An antibody Fv against a WYL domain-containing protein

We start with an antibody Fv that sits across several strands of a WYL domain-containing protein, its heavy chain reaching over to the neighbouring loops. Every structure and outcome here is a computed prediction, with no experimental check.

Here is the target: MGLDVVLYRLLHSGSGPRRSSSYATVQVVADPHDVLVGLLQRVRGGGRTPLLDRLDPGGELVVAVEQVPGLLAELRWLGELTVSPAEAEQVRRLVALARRCLRDHDAALRFEGD

And here is the starting design: VH: QVQLQESGPGLVKPSETLSLTCTVSGFSVSKLRLHWVRQAPGKGLEWLGVIEKKDRKFYNTPFTSRLTISVDTSKNQFSLKLSSVTAADTAVYYCARTLSTTFNHWGQGTLVTVSS VL: EIVLTQSPDFQSVTPKEKVTITCRASQSISKLLHWYQQKPDQSPKLLIKHANQLASGIPSRFSGSGSGTDFTLTINSLEAEDAATYYCQQYQRFPATFGQGTKLEIK

The predicted pose of the binder on its target:
């Protein structure tokens, strides 16, 4: 199943006293060959990916827009450790998604592992 | 591996509250995005609502006044309460987990009949 | 709300034949359309995600295509075990919605 990274925008929904937030999915970067999962497993606990290390297997990590600059720093470091064109491309896609998150109003990122 | 199991009474009287529990195993309920979906006999699938991390809840519009979804982390369960039921609420009720936008894991479903 | 309309509602099919089921979304959902198989008295089972990606353990005779509003599920050589009801689904936007279903029976 791999690790999906979802760019989404929060929306207000509902009406009256039960008003709640919803979201619209803007973009999904899938990981169909577990490339990102493998890269993260190799670097976990090494002190250079403290944000990404918070992702639990089978769970999610939400990255708010104010955390995205830190995520970009971690992704750049991961880019220096890629050992295949597939890993490099996957990191490149994530950097692009993170930069898009910074440009979109009310956007956030979600990493979803299984 | 994440596993889901619904439980609750199979028969509910009209105007009362339907109450179901989904027991989650293989992962913490607090770290999953968990849904209720139902299917009336011979009909299609109808999404009811979701509970996410940080106790965020989203209910499908027709159910916003009657539906409550909640989590019990000590029992690793989440639940559904649907008030003021009628015969139209007779259905198989499923709990399910999403990854991204897909429903990857489903319980086996439990039939709830609303009848006098 | 995004309405998903499947076609046909019902089809009686001969083993080994190719079967095509369509799903039309009321507005664009990019490739965020997923397919499920449901056999009698069972829960839905994920077949295809993101329009064209087979889920783990799904036979290669299943395939999907499409983007935007028009999507297709294809079974290239039908087997008896494929008799089931098939649903398309989206959750690109609230609320999550399913197509009305397509029931396949074996002749």
């Amino acid at each position: 199943m791999g690790l999906d990274v979802v760019l989404y925008r929060l929306l207000h929904s509902g009406s009256g006293p039960r008003r709640s937030s919803s979201y619209a999915t803007v973009q999904v970067v899938a990981d169909p060959h577990d490339v990102l999962v493998g890269l993260l497993q190799r670097v976990r606990g090494g002190g250079r990916t403290p944000l990404l290390d918070r992702l639990d297997p089978g769970g999610e990590l939400v990255v708010a827009v104010e955390q995205v600059p830190g995520l970009l720093a971690e992704l750049r470091w991961l880019g220096e450790l890629t050992v295949s064109p597939a890993e490099a491309e996957q990191v490149r896609r994530l950097v692009a998604l993170a930069r898009r998150c910074l440009r979109d109003h009310d956007a956030a990122l979600r990493f979803e592992g299984d | 591996q994440v596993q889901l199991q619904e439980s609750g009474p199979g028969l509910v009287k009209p105007s009362e509250t339907l109450s179901l529990t989904c027991t989650v195993s293989g992962f913490s309920v607090s770290k999953l995005r968990l849904h209720w979906v139902r299917q009336a006999p011979g009909k299609g699938l109808e999404w009811l609502g979701v509970i996410e991390k940080k106790d965020r809840k989203f209910y499908n519009t027709p159910f916003t006044s009657r539906l409550t979804i909640s989590v019990d982390t000590s029992k690793n369960q989440f639940s559904l309460k649907l008030s003021s039921v009628t015969a139209a609420d007779t259905a198989v009720y499923y709990c399910a987990r999403t990854l991204s936008t897909t429903f990857n894991h489903w319980g086996q479903g439990t039939l709830v009949t609303v009848s006098s | 709300e995004i309405v998903l309309t499947q076609s046909p509602d019902f089809q009686s099919v001969t083993p080994k034949e190719k079967v095509t089921i369509t799903c039309r979304a009321s507005q664009s959902i990019s490739k965020l359309l997923h397919w499920y198989q449901q056999k009698p008295d069972q829960s839905p089972k994920l077949l295809i995600k993101h329009a064209n990606q087979l889920a783990s353990g799904i036979p290669s005779r299943f395939s999907g295509s499409g983007s935007g509003t028009d999507f297709t599920l294809t079974i290239n050589s039908l087997e008896a075990e494929d008799a089931a009801t098939y649903y398309c689904q989206q959750y690109q936007r609230f609320p999550a919605t399913f197509g009305q279903g397509t029931k396949l029976e074996i002749k």

H: and L: mark the binder's heavy and light chains, and residues without a prefix belong to the target. Numbering runs sequentially along each chain, following no antibody scheme.

The heavy chain meets acidic side chains with positive ones: H:K31 pairs with D56, H:R33 with E112, and H:R97 with D114. H:F27 rests on the loop from P57 to G59, while H:F58 and the light chain cover parts of the stretch from S21 to V28. This is our first reference, and each design is built on, and compared with, the best so far.

We begin in CDR-L3. Introducing L:Q92→S is predicted to lower binding to the target. The glutamine hydrogen-bonds to the backbone of T25 through both its own backbone and its side chain. Serine may be too short for the side-chain bond, though the variant has no reliable pose in which to check. Glutamine stays.

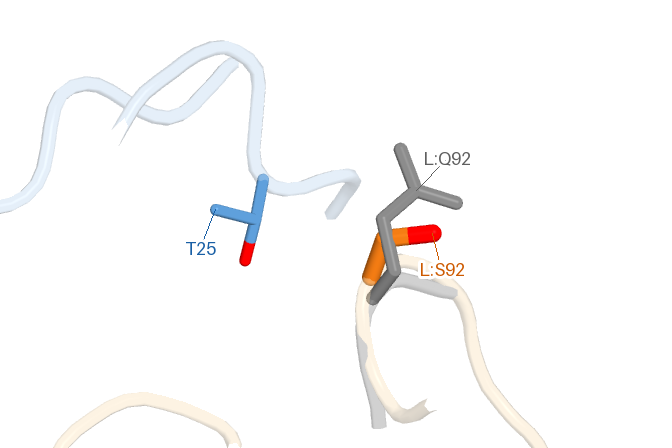
L:Q92→S beside T25, with the old side chain gray, the new one orange and the target's residues blue. The close-ups each come from a single predicted structure, whose polar contacts are dashed; a bond that most other predictions lack is treated as absent in the text.

If the binder undergoes H:T102→Y, in CDR-H3, its complex with the target is expected to form more readily. Threonine has no steady contact, and tyrosine just grazes D4. Elsewhere, H:F58 gains packing against Y23, and L:R93 against A24, so the ring may help indirectly by settling the surrounding loops. This design becomes the reference.

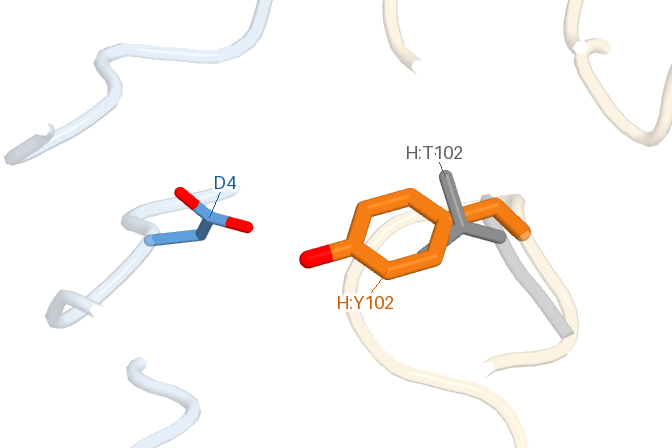
H:T102→Y, shown with target residue D4.

For mutant H:L99→I, also in CDR-H3, predicted binding is essentially preserved. Both isomers lie against D114, and the loss of the contact between L:R93 and A24 carries no evident cost. With nothing gained, we keep leucine.

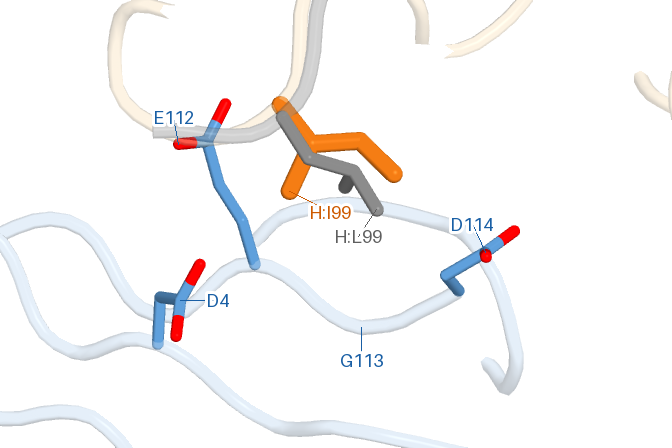
H:L99→I among target residues D4, E112, G113 and D114.

Introducing H:R33→N, in CDR-H1, is predicted to lower binding sharply. In the reference, this arginine forms salt bridges with E60 and E112, and lies against R110 despite their like charges. Short, neutral asparagine cannot replace those bridges, which probably explains why the variant cannot be placed with confidence. We keep arginine.

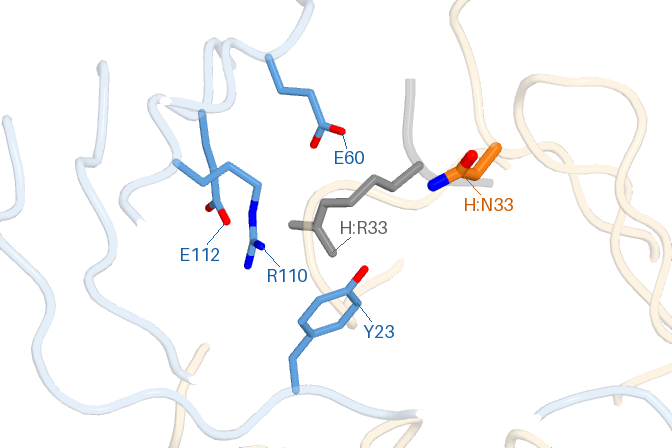
H:R33→N with target residues Y23, E60, R110 and E112.

If the binder undergoes L:L32→Y, in CDR-L1, the complex is expected to form far less readily. Leucine fits against T25 and V28, a good match for an aliphatic side chain. Tyrosine yields no dependable pose, perhaps because its long, rigid ring needs more room than this strand surface offers. The reference stands.

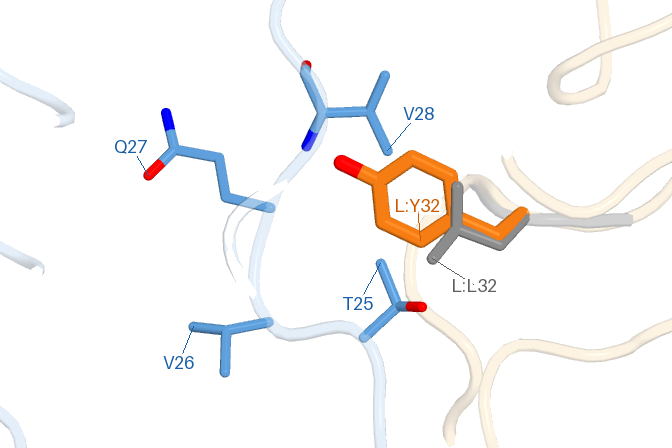
L:L32→Y laid onto the reference pose, beside target residues T25 to V28.

For mutant H:Y102→E, predicted binding is greatly diminished. The tyrosine only brushes D4, but glutamate would bring a negative charge near that aspartate and also remove the ring. Either could matter, and the resulting complex is too uncertain to separate them. Tyrosine stays.

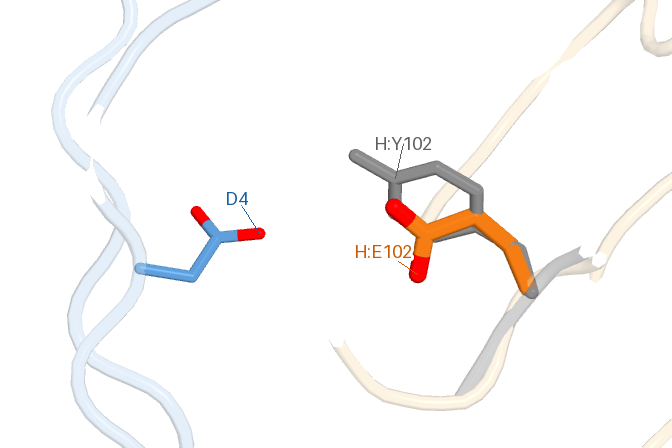
H:Y102→E laid onto the reference pose, near target residue D4.

Introducing H:L32→Q, in CDR-H1, is predicted to leave binding about where it is. Leucine makes only glancing contact with G58 in the target's loop, and so does glutamine. The polar amide picks up no hydrogen bond to the target, and we carry leucine forward.

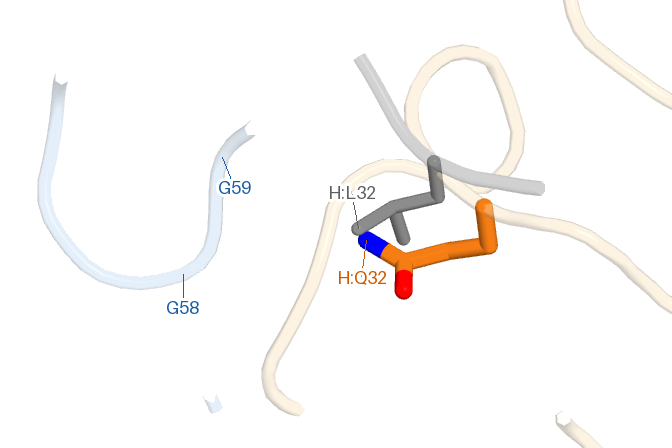
H:L32→Q beside target residues G58 and G59.

If the binder undergoes H:F58→K, in CDR-H2, the complex is expected to form much less readily. The phenyl ring lies against S22 and Y23, whereas the lysine variant finds no convincing placement. A flexible, charged chain is presumably a poor substitute for a flat face next to the target's tyrosine. We retain phenylalanine.

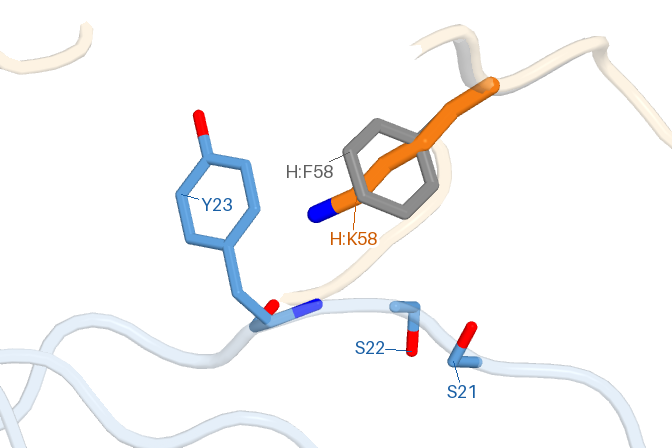
H:F58→K laid onto the reference pose, with target residues S21, S22 and Y23.

For mutant H:Y102→F, modelled binding is diminished. Phenylalanine skims D4 much as tyrosine does, and L:R93 loses its contact with A24. We saw that same loss go unpenalized with H:L99→I, so the contacts do not really explain this result. The hydroxyl appears to contribute something, and we keep it.

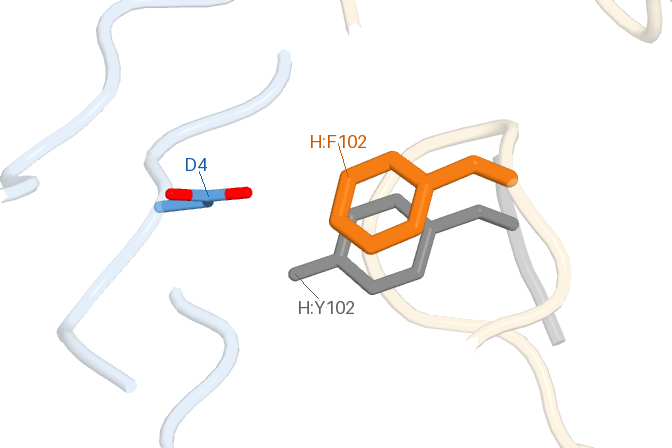
H:Y102→F next to target residue D4.

Introducing H:S100→Y, in CDR-H3, is predicted to lower binding. The serine uses its backbone to hydrogen-bond with E112. Tyrosine could do that in principle, but its bulk may hold the loop away from the strands, and no trustworthy pose emerges. Serine remains.

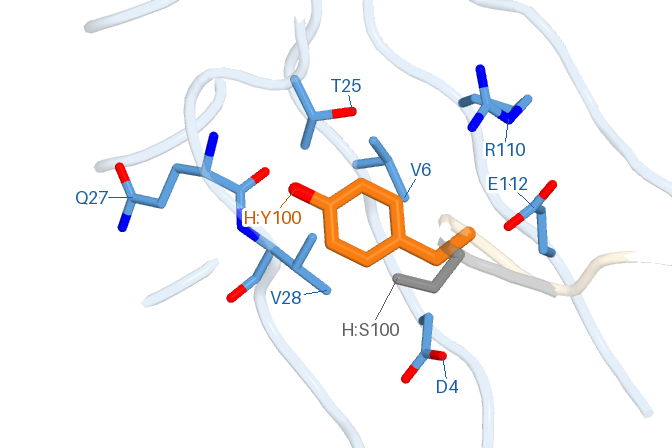
H:S100→Y laid onto the reference pose, among target residues including D4, V6, V28 and E112.

If the binder undergoes L:R93→F, in CDR-L3, the complex is expected to form far less readily. Arginine rests against A24, and with phenylalanine the binder's position becomes uncertain. That small contact hardly accounts for so large a drop, although arginine might also support the shape of its own loop. The reference is unchanged.

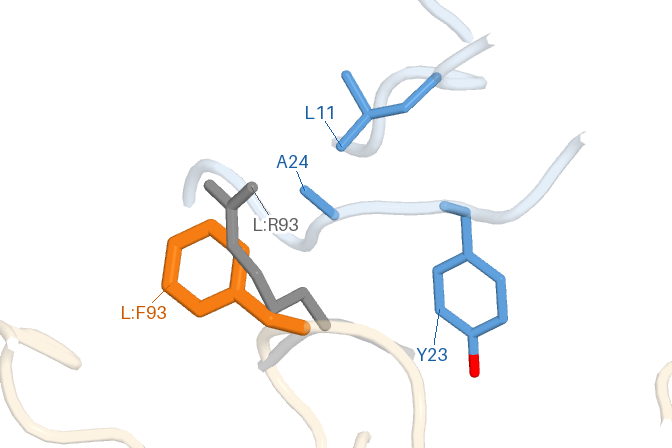
L:R93→F laid onto the reference pose, with target residues L11, Y23 and A24.

For mutant H:S100→M, computed binding is severely diminished. Again we go from a serine whose backbone bonds to E112 to a complex with no reliable arrangement. Both replacements suggest a tight site suited to a small polar residue. Size cannot be the whole story, however, since methionine costs more than the larger tyrosine. We stay with serine.

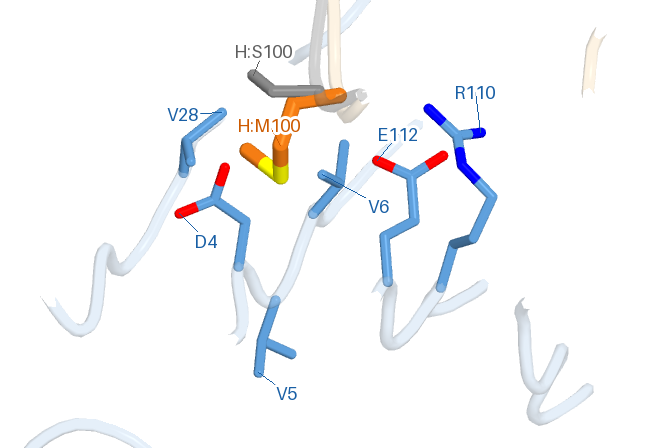
H:S100→M laid onto the reference pose, among target residues including D4, V6, V28 and E112.

Introducing H:K53→P, in CDR-H2, is predicted to raise binding. In the reference, lysine leans on E60 without forming a salt bridge, and proline leans on the same residue. The contacts therefore leave the gain unexplained, though proline may stiffen the loop in a useful shape. This becomes the reference, with H:Y102 carried along.

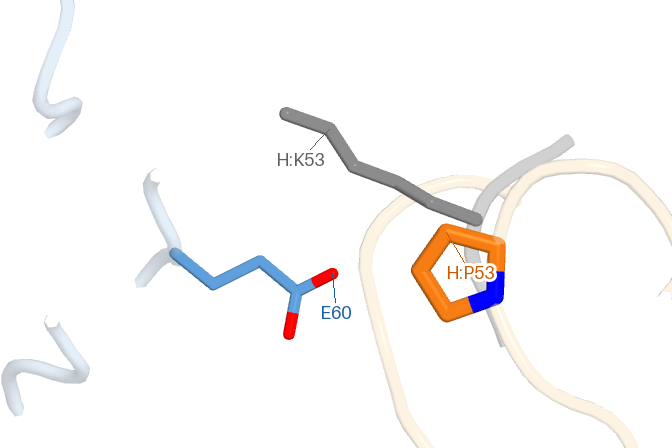
H:K53→P beside target residue E60.

If the binder undergoes H:L32→R, the complex is expected to form far more readily. Where leucine merely grazes G58, arginine hydrogen-bonds to the backbones of both G58 and G113. Its reach and multiple donors probably let it link these two segments, which glutamine does not do. Around it, H:K31 gains packing on G59, and H:E52 both touches and hydrogen-bonds to Y23. Meanwhile H:F27 leaves G58 and G59, and H:P53 leaves E60. We adopt this as the reference.

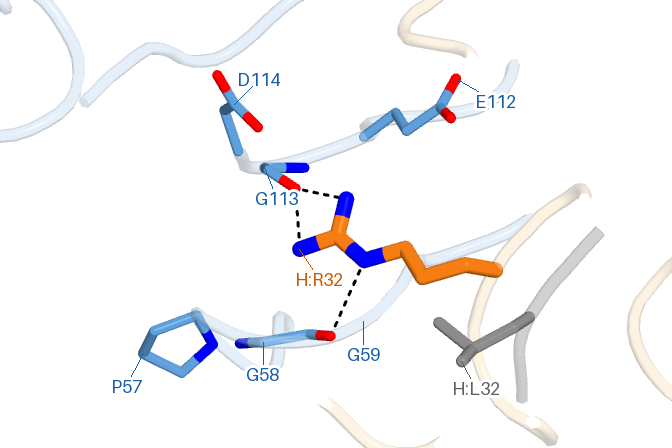
H:L32→R with target residues P57 to G59 and E112 to D114.

For mutant H:L99→I, made on this new reference, predicted binding is diminished. Leucine now lies against D4, E112 and D114, while isoleucine only brushes these and G113. H:R32 gains contact with G59, but H:S100 loses its hydrogen bond to D4 and its packing on V28. The swap that was neutral earlier now has a cost, plausibly because a closer-fitting loop is less tolerant of branching next to the backbone. Leucine stays.

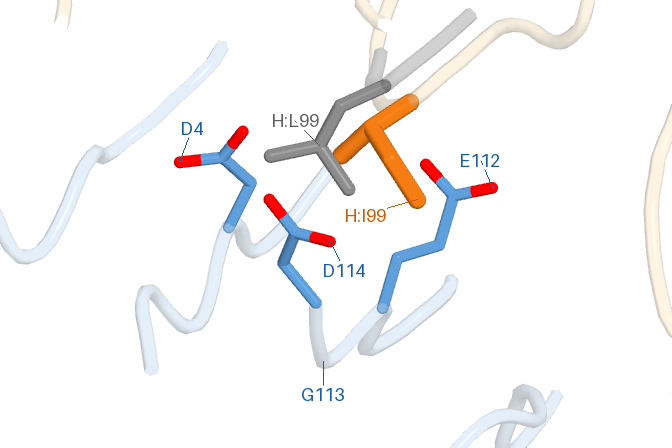
H:L99→I shown with target residues D4, E112, G113 and D114.

The best design overall is therefore H:L32→R/H:K53→P/H:T102→Y. It is predicted to bind far better than the start, and its interface is modelled with confidence.

Here is its sequence: VH: QVQLQESGPGLVKPSETLSLTCTVSGFSVSKRRLHWVRQAPGKGLEWLGVIEPKDRKFYNTPFTSRLTISVDTSKNQFSLKLSSVTAADTAVYYCARTLSTYFNHWGQGTLVTVSS VL: EIVLTQSPDFQSVTPKEKVTITCRASQSISKLLHWYQQKPDQSPKLLIKHANQLASGIPSRFSGSGSGTDFTLTINSLEAEDAATYYCQQYQRFPATFGQGTKLEIK

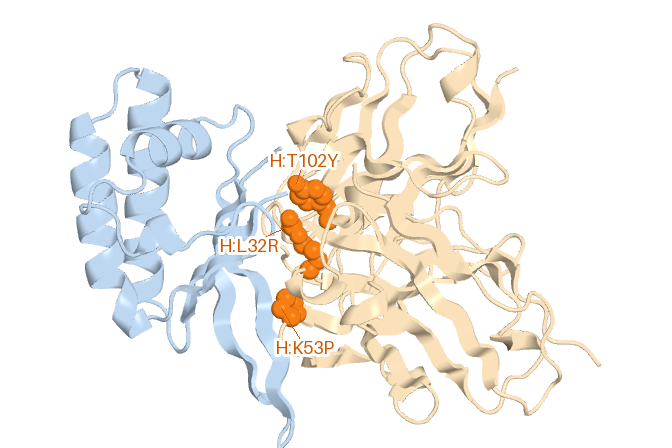
The whole complex, with the target pale blue, the binder pale orange and the side chains changed by H:L32→R/H:K53→P/H:T102→Y as orange spheres.

So what does this target want from a binder? The predictions favor long, positive side chains facing its acidic residues: H:K31 at D56, H:R33 at E60 and E112, and H:R97 at D114, which also hydrogen-bonds with H:N104. They strongly favor H:R32, whose partners are the backbones of G58 and G113.

Along the strands, they favor the aromatic rings of H:F58 and L:F94 against S22 and Y23, aliphatic L:L32 against T25 and V28, the hydrogen bonds of L:Q92 to T25, and L:R93 beside A24. Of all these, H:K31, H:R97, H:N104 and L:F94 are never varied, so their case rests on modelled contacts alone. In CDR-H3, the preferred combination is close-packing H:L99, small polar H:S100 and H:Y102 with its hydroxyl. That tyrosine, like H:P53 in CDR-H2, seems to help with little direct contact.

The predictions argue against shortening H:R33 or L:Q92, adding bulk at L:L32 or H:S100, and exchanging L:R93 for phenylalanine. They also disfavor trading the rings of H:F58 or H:Y102 for charged chains. And where CDR-H3 fits closely, they favor preserving even the branching pattern of H:L99.